The starting design is a nanobody modelled against a phage protein from Listeria. No experiments were used: all structures and binding effects here are computational predictions.

Target: MDHNSETIRRFREQLKASRLAYRKHVLRIAHMSDNVARVEAQEKLEGMEETNKELQESYLLATIAEEEDILFGMNSNFDDLLLMQLRNKYELSGRQLAQLFGVASDVVYQRIKCVEGGKA

Starting nanobody: QVQLVESGGGLVQAGGSLRLSCVVSGSISGTNNMGWYRQAPGKQRELVAAINSIGITKYVDSVKGRFTISKDNAKKTVYLQMNSLKPEDTADYFCNLGYSGGKYVEVWGQGTQVTVSS

Computed backbone of the complex, before any changes:
């Protein structure tokens, strides 16, 4: 298994484990009778939700970068057509597109603004 | 300001191994990609390997299976492990940061020479 496939697999397994831990914690809260303990457990649950969102995003972006053969640095294939295709295909935010291509968010937002303004 | 310092180059026999290091100093904000490039005398600088912020790597075909790019975020260091070296790998190797600040900006190091003897 090559490095990129292993990286994507690690994200997938981490996400699966994190989601399972979340579900187990929800069940534990459902059986708690101590109000102070329940509040503390609820705060931990919120942290687990953030971890899940981060892992899901990492998994998504890693998968897209590999599947779409995203190039970066001096050999970047970053252009308006690919940018808009990926935005529409995967419903990515400007921030996610910036992370995917390794460019500043302002660059992505300005490119999107220009493309959409040119249609008007 | 961002500075890149390469090290680990040298003279090695064909079939040997070297590990290049690139230490990043200074303040970096935002998303960035790091890469290794090489330039042989009389040739243009070419991409060797790159790694993005998520950990996805890309390689030029001539080094796939022999070279490995990696990073250590705690040490602000990017590595290039070069195995099964060939004379055609002889070049000056440069580390590159493909982004810095709010605009795309290339930042390069001084280079480290790799010479592979047959």
């Amino acid at each position: 298994m090559d490095h990129n496939s292993e990286t994507i697999r690690r994200f997938r397994e981490q996400l699966k484990a994190s989601r399972l831990a979340y579900r187990k914690h929800v069940l534990r809260i459902a059986h708690m009778s101590d109000n102070v303990a329940r509040v503390e457990a609820q705060e931990k649950l919120e942290g687990m939700e953030e971890t899940n969102k981060e892992l899901q995003e990492s998994y998504l972006l890693a998968t897209i970068a590999e599947e779409e053969d995203i190039l970066f640095g001096m050999n970047s294939n970053f252009d308006d057509l690919l940018l808009m295709q990926l935005r529409n295909k995967y419903e990515l935010s400007g921030r996610q597109l910036a992370q995917l291509f390794g460019v500043a968010s302002d660059v992505v937002y300005q490119r999107i603004k220009c493309v959409e303004g040119g249609k008007a | 300001q961002v500075q890149l310092v390469e090290s680990g180059g040298g003279l090695v026999q064909a079939g040997g191994s070297l590990r290049l290091s690139c230490v990043v100093s200074g303040s970096i904000s935002g998303t960035n990609n790091m890469g290794w490039y090489r330039q042989a005398p009389g040739k243009q600088r070419e991409l060797v390997a790159a790694i993005n912020s998520i950990g996805i790597t890309k390689y030029v075909d001539s080094v796939k299976g022999r070279f490995t790019i990696s990073k250590d975020n705690a040490k602000k260091t990017v590595y290039l492990q070069m195995n099964s070296l060939k004379p055609e790998d002889t070049a000056d190797y440069f580390c590159n940061l493909g982004y810095s600040g709010g605009k795309y900006v290339e930042v390069w190091g001084q280079g480290t020479q790799v010479t592979v003897s047959s």

Numbering runs sequentially along each chain. The binder's CDR2 lies against the target's helices, with Ile54 and Ile56 meeting at target Ala62. Binder Asn33, Ala50, Asn52 and Lys58 surround the target's loop residue Phe72, while framework Tyr37 and Trp108 cover target Met74.

## Variant 1

Q: Can p.Asn52Lys be regarded as beneficial for engaging the target?

A: Yes, it is predicted to be beneficial. In CDR2, Asn52 rests on target Phe72, whereas Lys52 hydrogen-bonds to the backbone of target Leu100. Lysine's reach may outweigh the contacts that binder Lys58 and Tyr99 lose. The change is kept.

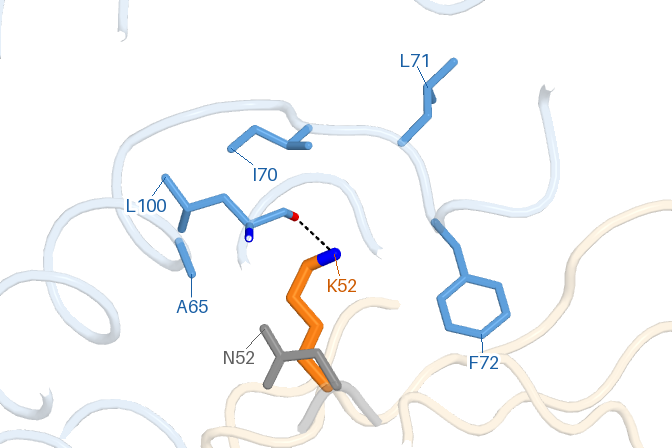
p.Asn52Lys, old side chain gray and new orange, with target Phe72 and Leu100 in blue. The close-ups each come from a single predicted structure, whose polar contacts are dashed; the description keeps to bonds found in a majority of the models.

## Variant 2

Q: Is this a worse binder than the running best after p.Lys52Leu and p.Tyr99Asn?

A: No, it is predicted to bind better. Leu52 trades the hydrogen bond for contact with target Phe72, a plausible hydrophobic match. In CDR3, Asn99 only grazes the target, as Tyr99 did. Binder Lys58 loses its salt bridge to target Glu66. Both changes carry forward, their shares unknown.

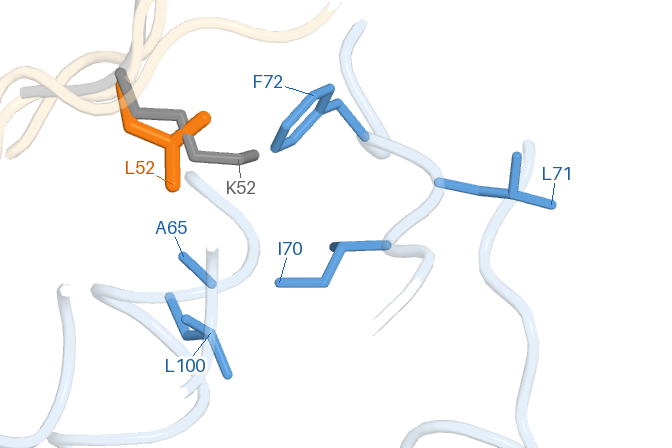
p.Lys52Leu with target Phe72 and Leu100.

## Variant 3

Q: Do p.Met34Val and p.Ile54Leu compromise binding?

A: No, predicted binding is about the same. CDR1 position 34 stays marginal. Leu54 retains isoleucine's contacts with target Leu61 and Ala62 and adds Phe11 and Ser58, with no evident net gain. Neither change is kept.

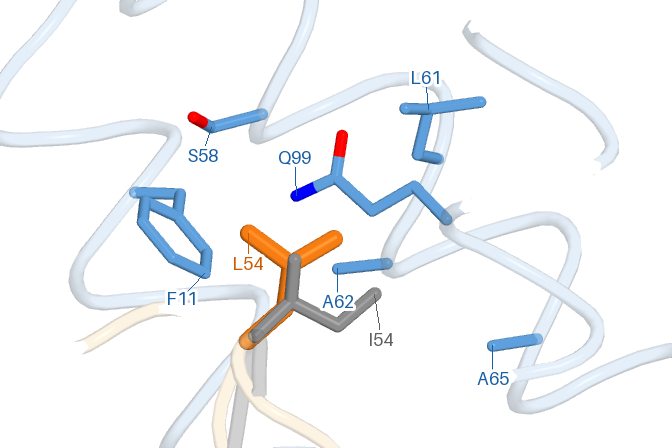
p.Ile54Leu with target Phe11, Ser58, Leu61 and Ala62.

## Variant 4

Q: Is binding impaired by p.Gly55Ile?

A: Yes, severely in the prediction, which finds no reliable placement. The backbone of CDR2's Gly55 hydrogen-bonds to target His3. A side chain may crowd that helix or strain a turn suited to glycine, which stays.

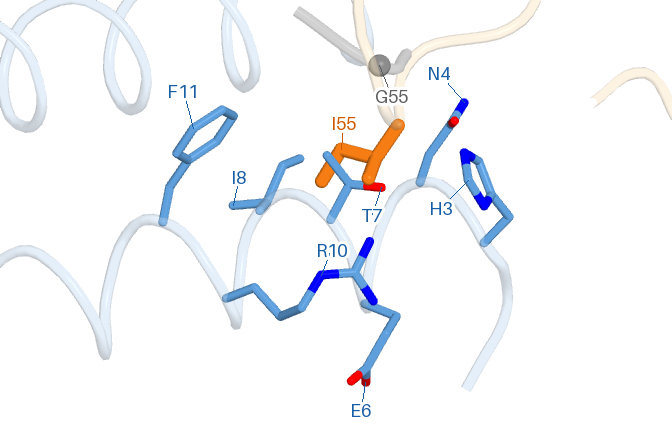
p.Gly55Ile laid onto the earlier pose, with target His3, Asn4 and Thr7.

## Variant 5

Q: Do p.Gly35Leu and p.Ile54Asp affect how the binder binds?

A: They seem to: predicted binding weakens greatly, and docking becomes uncertain. Leucine adds bulk where CDR1's Gly35 skims target Met74, and aspartate puts charge against nonpolar target Leu61 and Ala62. Either could be responsible; both are dropped.

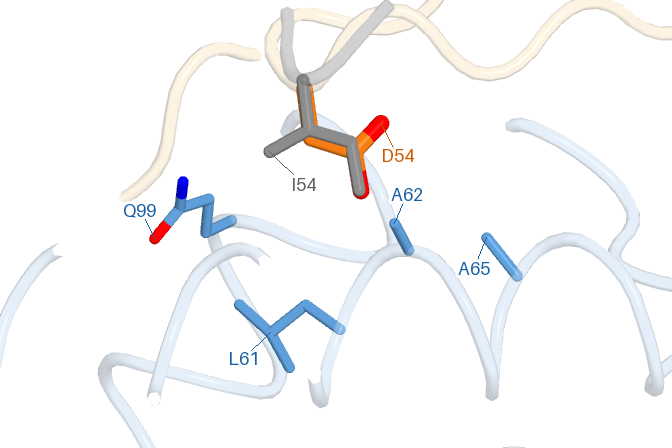
p.Ile54Asp laid onto the earlier pose, with target Leu61 and Ala62.

## Variant 6

Q: Can p.Asn33Gly and p.Tyr104Leu be regarded as beneficial?

A: Yes, the model favors them. In CDR1, Asn33 leans on target Gly102, whereas Gly33 forms a backbone-to-backbone hydrogen bond with it, perhaps by approaching more closely. In CDR3, Leu104 gives up tyrosine's contact with target Ala104 and brushes Val107. Binder Leu52 also reaches target Leu100. The pair joins the running best.

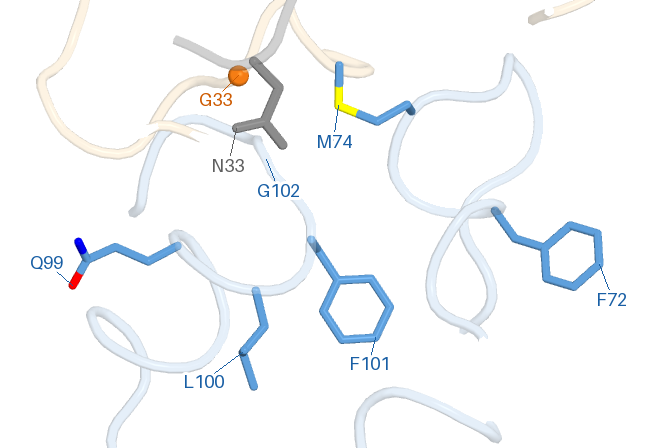
p.Asn33Gly with target Phe101 and Gly102.

## Variant 7

Q: Is this a worse binder than the running best after p.Thr31Tyr and p.Ile56Leu?

A: Yes, it is predicted to bind far worse, with no dependable pose. CDR1's Thr31 hydrogen-bonds to the backbone of target Val103 and Ser105, and Ile56 nestles among target Asn4, Thr7, Ile8, Ala62 and Ala65. Tyrosine's bulk or leucine's different branching may fit poorly. Both are discarded.

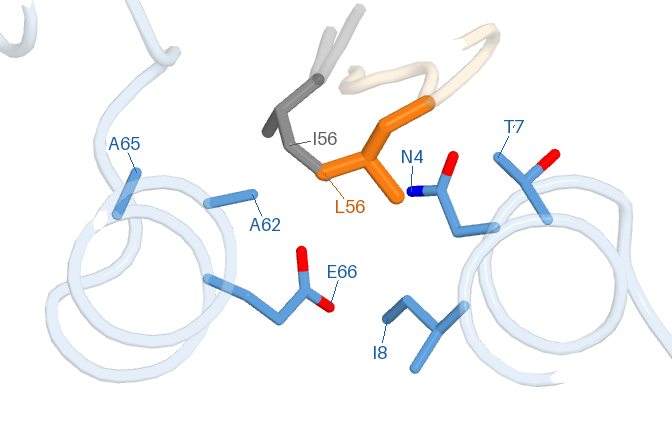
p.Ile56Leu with target Asn4, Ile8, Ala62 and Ala65.

## Variant 8

Q: Do p.Gly35Asp and p.Ser53Gly compromise binding?

A: Yes, modelled binding is compromised. Gly35 and CDR2's Ser53 lightly touch target Met74 and Gln99, respectively; neither replacement holds a steady contact. The pose shifts, and binder Leu52 leaves target Leu100. Charge near Met74 or a looser CDR2 might explain it. Neither is retained.

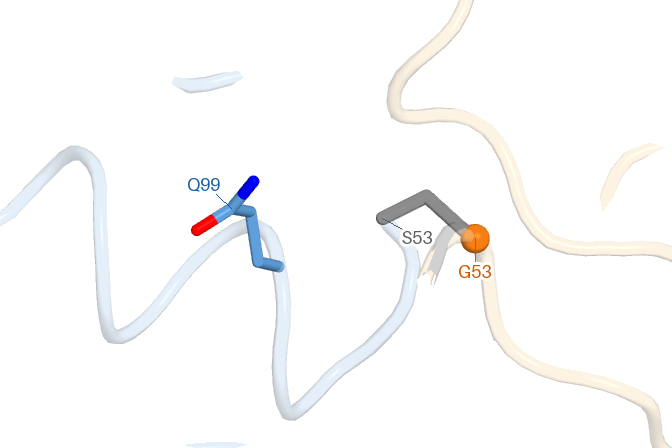
p.Ser53Gly with target Gln99.

## Variant 9

Q: Is binding impaired by p.Thr31Pro and p.Ile56Phe?

A: Yes, it is predicted to be heavily impaired, and no credible pose emerges. Proline removes Thr31's hydroxyl and constrains CDR1, while phenylalanine may overfill Ile56's niche between the target's helices. The running best stands.

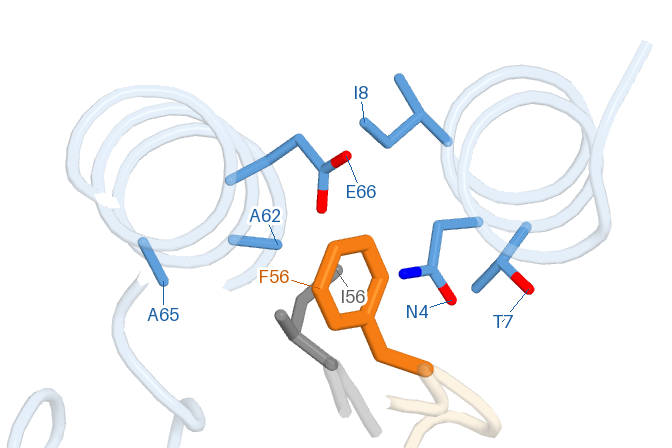
p.Ile56Phe with target Ile8, Ala62 and Ala65.

## Variant 10

Q: Do p.Gly33Asp and p.Ile56Trp affect how the binder binds?

A: They seem to: computed binding falls sharply, leaving the placement unresolved. Aspartate could disturb Gly33's backbone bond to target Gly102, and tryptophan may be too large beside target Ala62 and Ala65. Both are dropped.

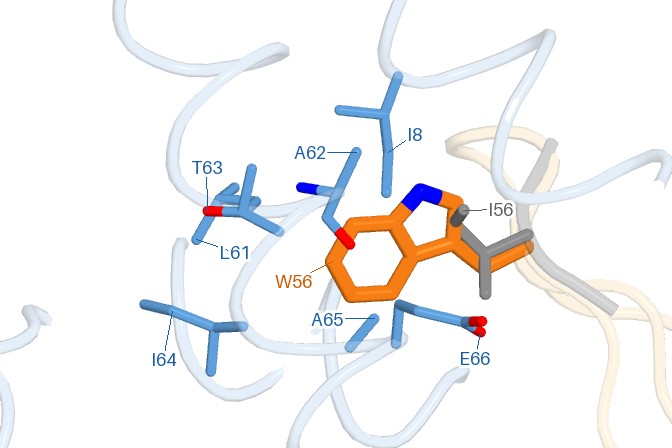
p.Ile56Trp laid onto the earlier pose, with target Ile8, Ala62 and Ala65.

## Variant 11

Q: Can p.Lys58Glu and p.Asn99Trp be regarded as beneficial?

A: No, they are predicted to be highly detrimental, with no trustworthy complex. In the running best, CDR2's Lys58 hydrogen-bonds to the backbone of target Ala65 and Glu68. Glutamate cannot donate such bonds and brings negative charge to an acidic stretch. Tryptophan might disrupt Asn99's backbone pairing with target Gly73. Neither is kept.

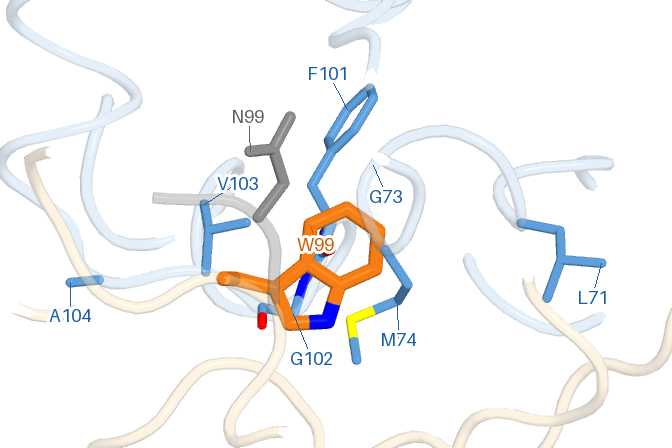
p.Asn99Trp laid onto the earlier pose, with target Gly73, Phe101 and Val103.

## Variant 12

Q: Is this a worse binder than the running best after p.Ser29Asp and p.Ile56Asp?

A: Yes, far worse by prediction, and it adopts a different pose. CDR1 position 29 loses its contact with target Ala104. Asp56 leaves isoleucine's niche for target Glu6 and Thr7, hydrogen-bonding to the latter. The largely nonpolar niche probably disfavors charge. Both changes are discarded.

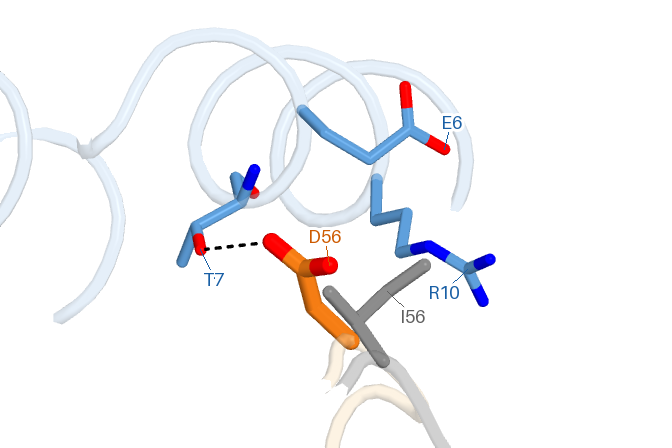
p.Ile56Asp, with the old binder laid onto the new pose, beside target Glu6, Thr7 and Arg10.

## Variant 13

Q: Do p.Gly35Ser and p.Ile56Trp compromise binding?

A: Yes, predicted binding suffers badly, without a convincing pose. Tryptophan at 56 has now fared poorly with different partners, suggesting crowding between the target's helices, although serine near target Met74 may contribute. The running best is unchanged.

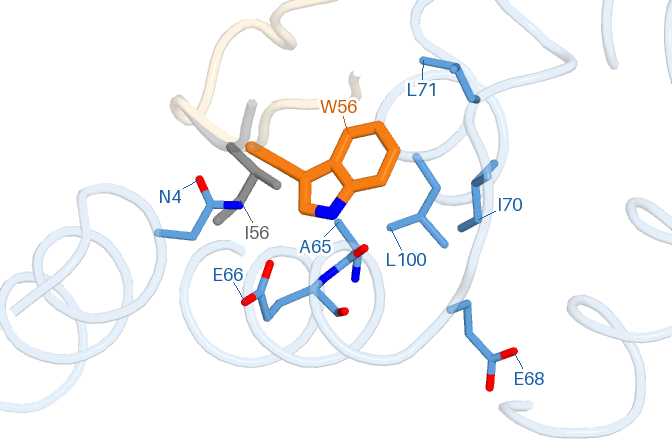
p.Ile56Trp laid onto the earlier pose, with target Asn4, Ala65 and Glu66.

## Variant 14

Q: Is binding impaired by p.Ser29Ala?

A: No, it is preserved in the model. Ala29 lacks serine's contact with target Ala104, so that contact appears dispensable. With no clear gain, Ser29 stays.

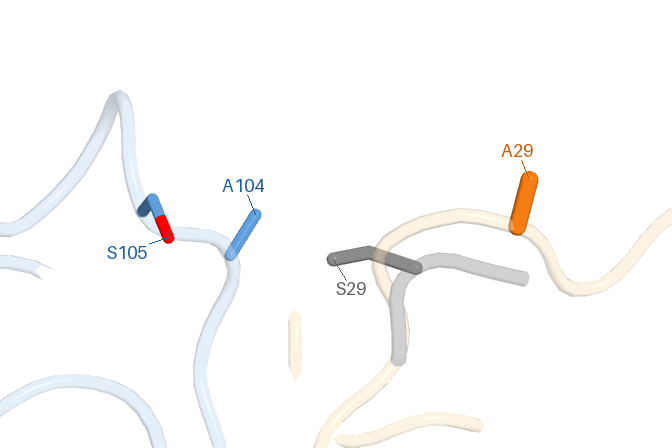
p.Ser29Ala with target Ala104 and Ser105.

## Variant 15

Q: Do p.Thr31Ile and p.Gly98Ala affect how the binder binds?

A: They seem to: predicted binding improves. Ile31 loses threonine's hydrogen bonds and has no steady target contact. In CDR3, the barely engaged Gly98 becomes an alanine whose backbone pairs with target Gly73. The pose shifts: binder Tyr37 and Leu47 meet target Gly73, and binder Asn99 bonds to the backbone of target Leu71. This closer hold on the loop may outweigh lost contacts with target Glu68, Leu100 and the Met74 backbone. Both changes carry forward, and neither can be credited alone.

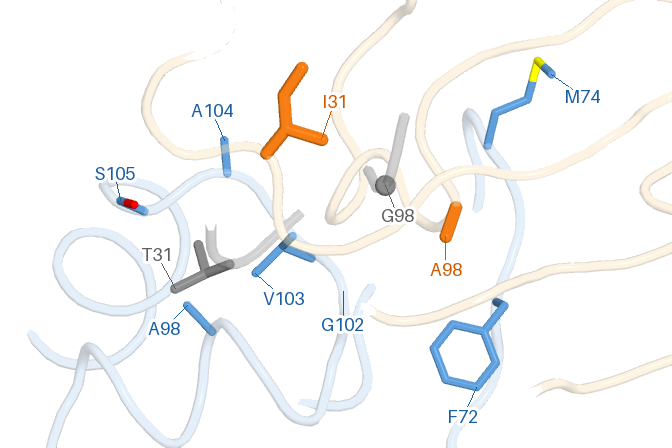
p.Gly98Ala and p.Thr31Ile with target Phe72, Met74, Val103 and Ser105.

## Variant 16

Q: Can p.Asn32Ile and p.Ala98Trp be regarded as beneficial?

A: No, the prediction is strongly unfavorable and the pose uncertain. Isoleucine lacks the amide of CDR1's Asn32, which hydrogen-bonds to the backbone of target Val103. Tryptophan may force position 98 away from target Gly73. Both are dropped.

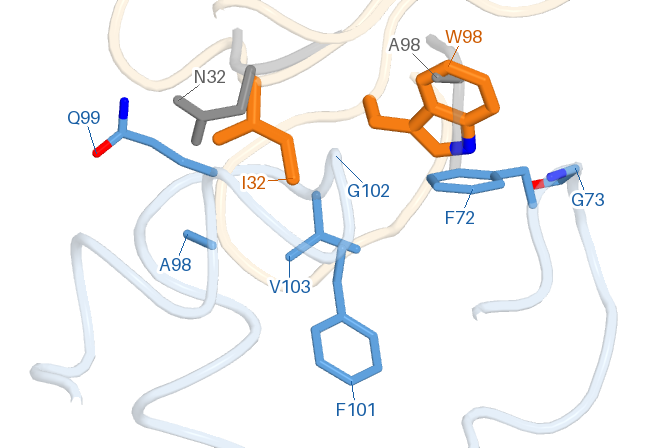
p.Asn32Ile and p.Ala98Trp laid onto the earlier pose, with target Gly73, Gly102 and Val103.

## Variant 17

Q: Is this a worse binder than the running best after p.Gly33His and p.Gly55Asn?

A: Yes, it is expected to bind far worse and finds no reliable position. Gly33 now only skims target Gly102, while Gly55 still bonds to target His3. Either added side chain might obstruct the fit, consistent with p.Gly55Ile. Both glycines stay.

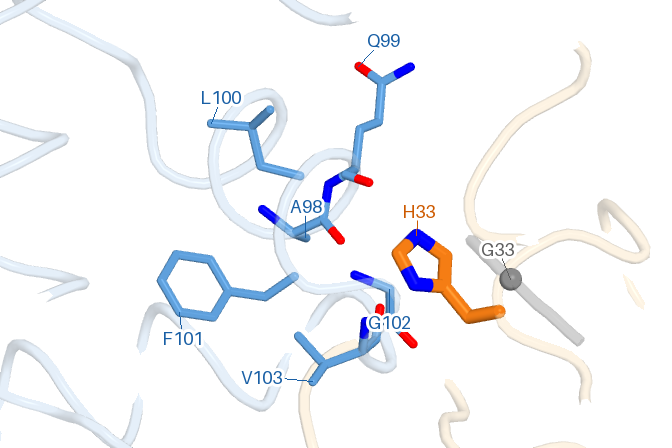
p.Gly33His laid onto the earlier pose, with target Phe101 and Gly102.

## Variant 18

Q: Does p.Ile54Leu by itself compromise binding?

A: Yes, predicted binding is compromised. Leu54 keeps target Leu61 and Ala62 and adds Ser58 and Gln99, but the pose shifts and binder Asn32 loses contact with target Ala98, Gln99 and Gly102. The same change made little difference alongside p.Met34Val in an earlier design, so its effect probably depends on context. Ile54 stays.

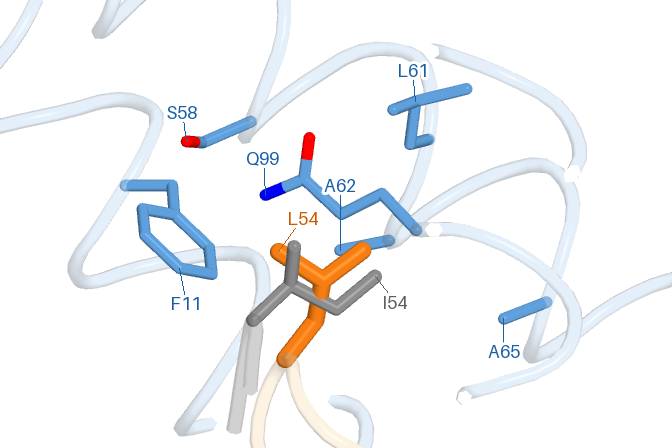
p.Ile54Leu with target Ser58, Leu61, Ala62 and Gln99.

## Variant 19

Q: Is binding impaired by p.Asn99Gln and p.Lys103Gln?

A: Yes, modelled binding is impaired. Asn99 hydrogen-bonds to the backbone of target Leu71 and Phe101 and touches Phe72 and Val103; Gln99 retains only Val103. CDR3 position 103 stays peripheral. Binder Ala98 and Ser100 also lose their backbone bonds to target Gly73, suggesting that the longer amide unsettles the loop, though it is not tested alone. Neither change is kept.

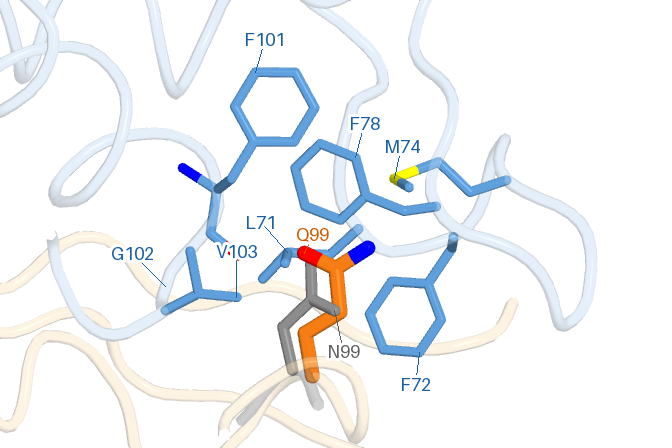
p.Asn99Gln with target Leu71, Phe72, Phe101 and Val103.

## What the target wants

The best design is variant 15, which carries p.Thr31Ile, p.Asn33Gly, p.Asn52Leu, p.Gly98Ala, p.Tyr99Asn and p.Tyr104Leu. It is predicted to bind far better than the start, with a confidently modelled interface.

Final nanobody: QVQLVESGGGLVQAGGSLRLSCVVSGSISGINGMGWYRQAPGKQRELVAAILSIGITKYVDSVKGRFTISKDNAKKTVYLQMNSLKPEDTADYFCNLANSGGKLVEVWGQGTQVTVSS

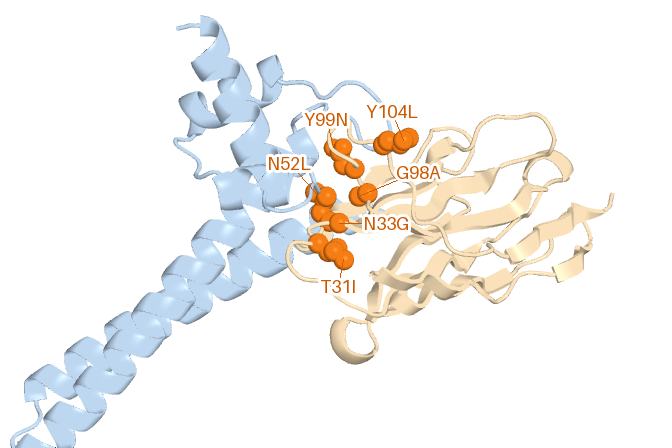
The final complex, target pale blue and binder pale orange, with side chains that differ from the start as orange spheres.

Against the target's helices, the predictions favor a compact, hydrophobic CDR2: Ile54 and Ile56 around target Ala62, with Gly55 and Thr57 hydrogen-bonding to target His3 and Asn4.

Along the target's Leu71 to Asn75 loop, they favor nonpolar cover from binder Tyr37, Leu47, Leu52 and Trp108, with backbone hydrogen bonds made through a small Ala98, a short polar Asn99 and Ser100. Binder Asn32 and Lys58 add bonds to the backbone of target Val103 and Ala65, respectively.

The predictions disfavor a side chain at binder position 55. Variants that replace Gly33, Gly35 or Ile56, put tryptophan at 98 or 99, or introduce acidic residues also fare poorly, although these changes always come in pairs, so individual blame is uncertain.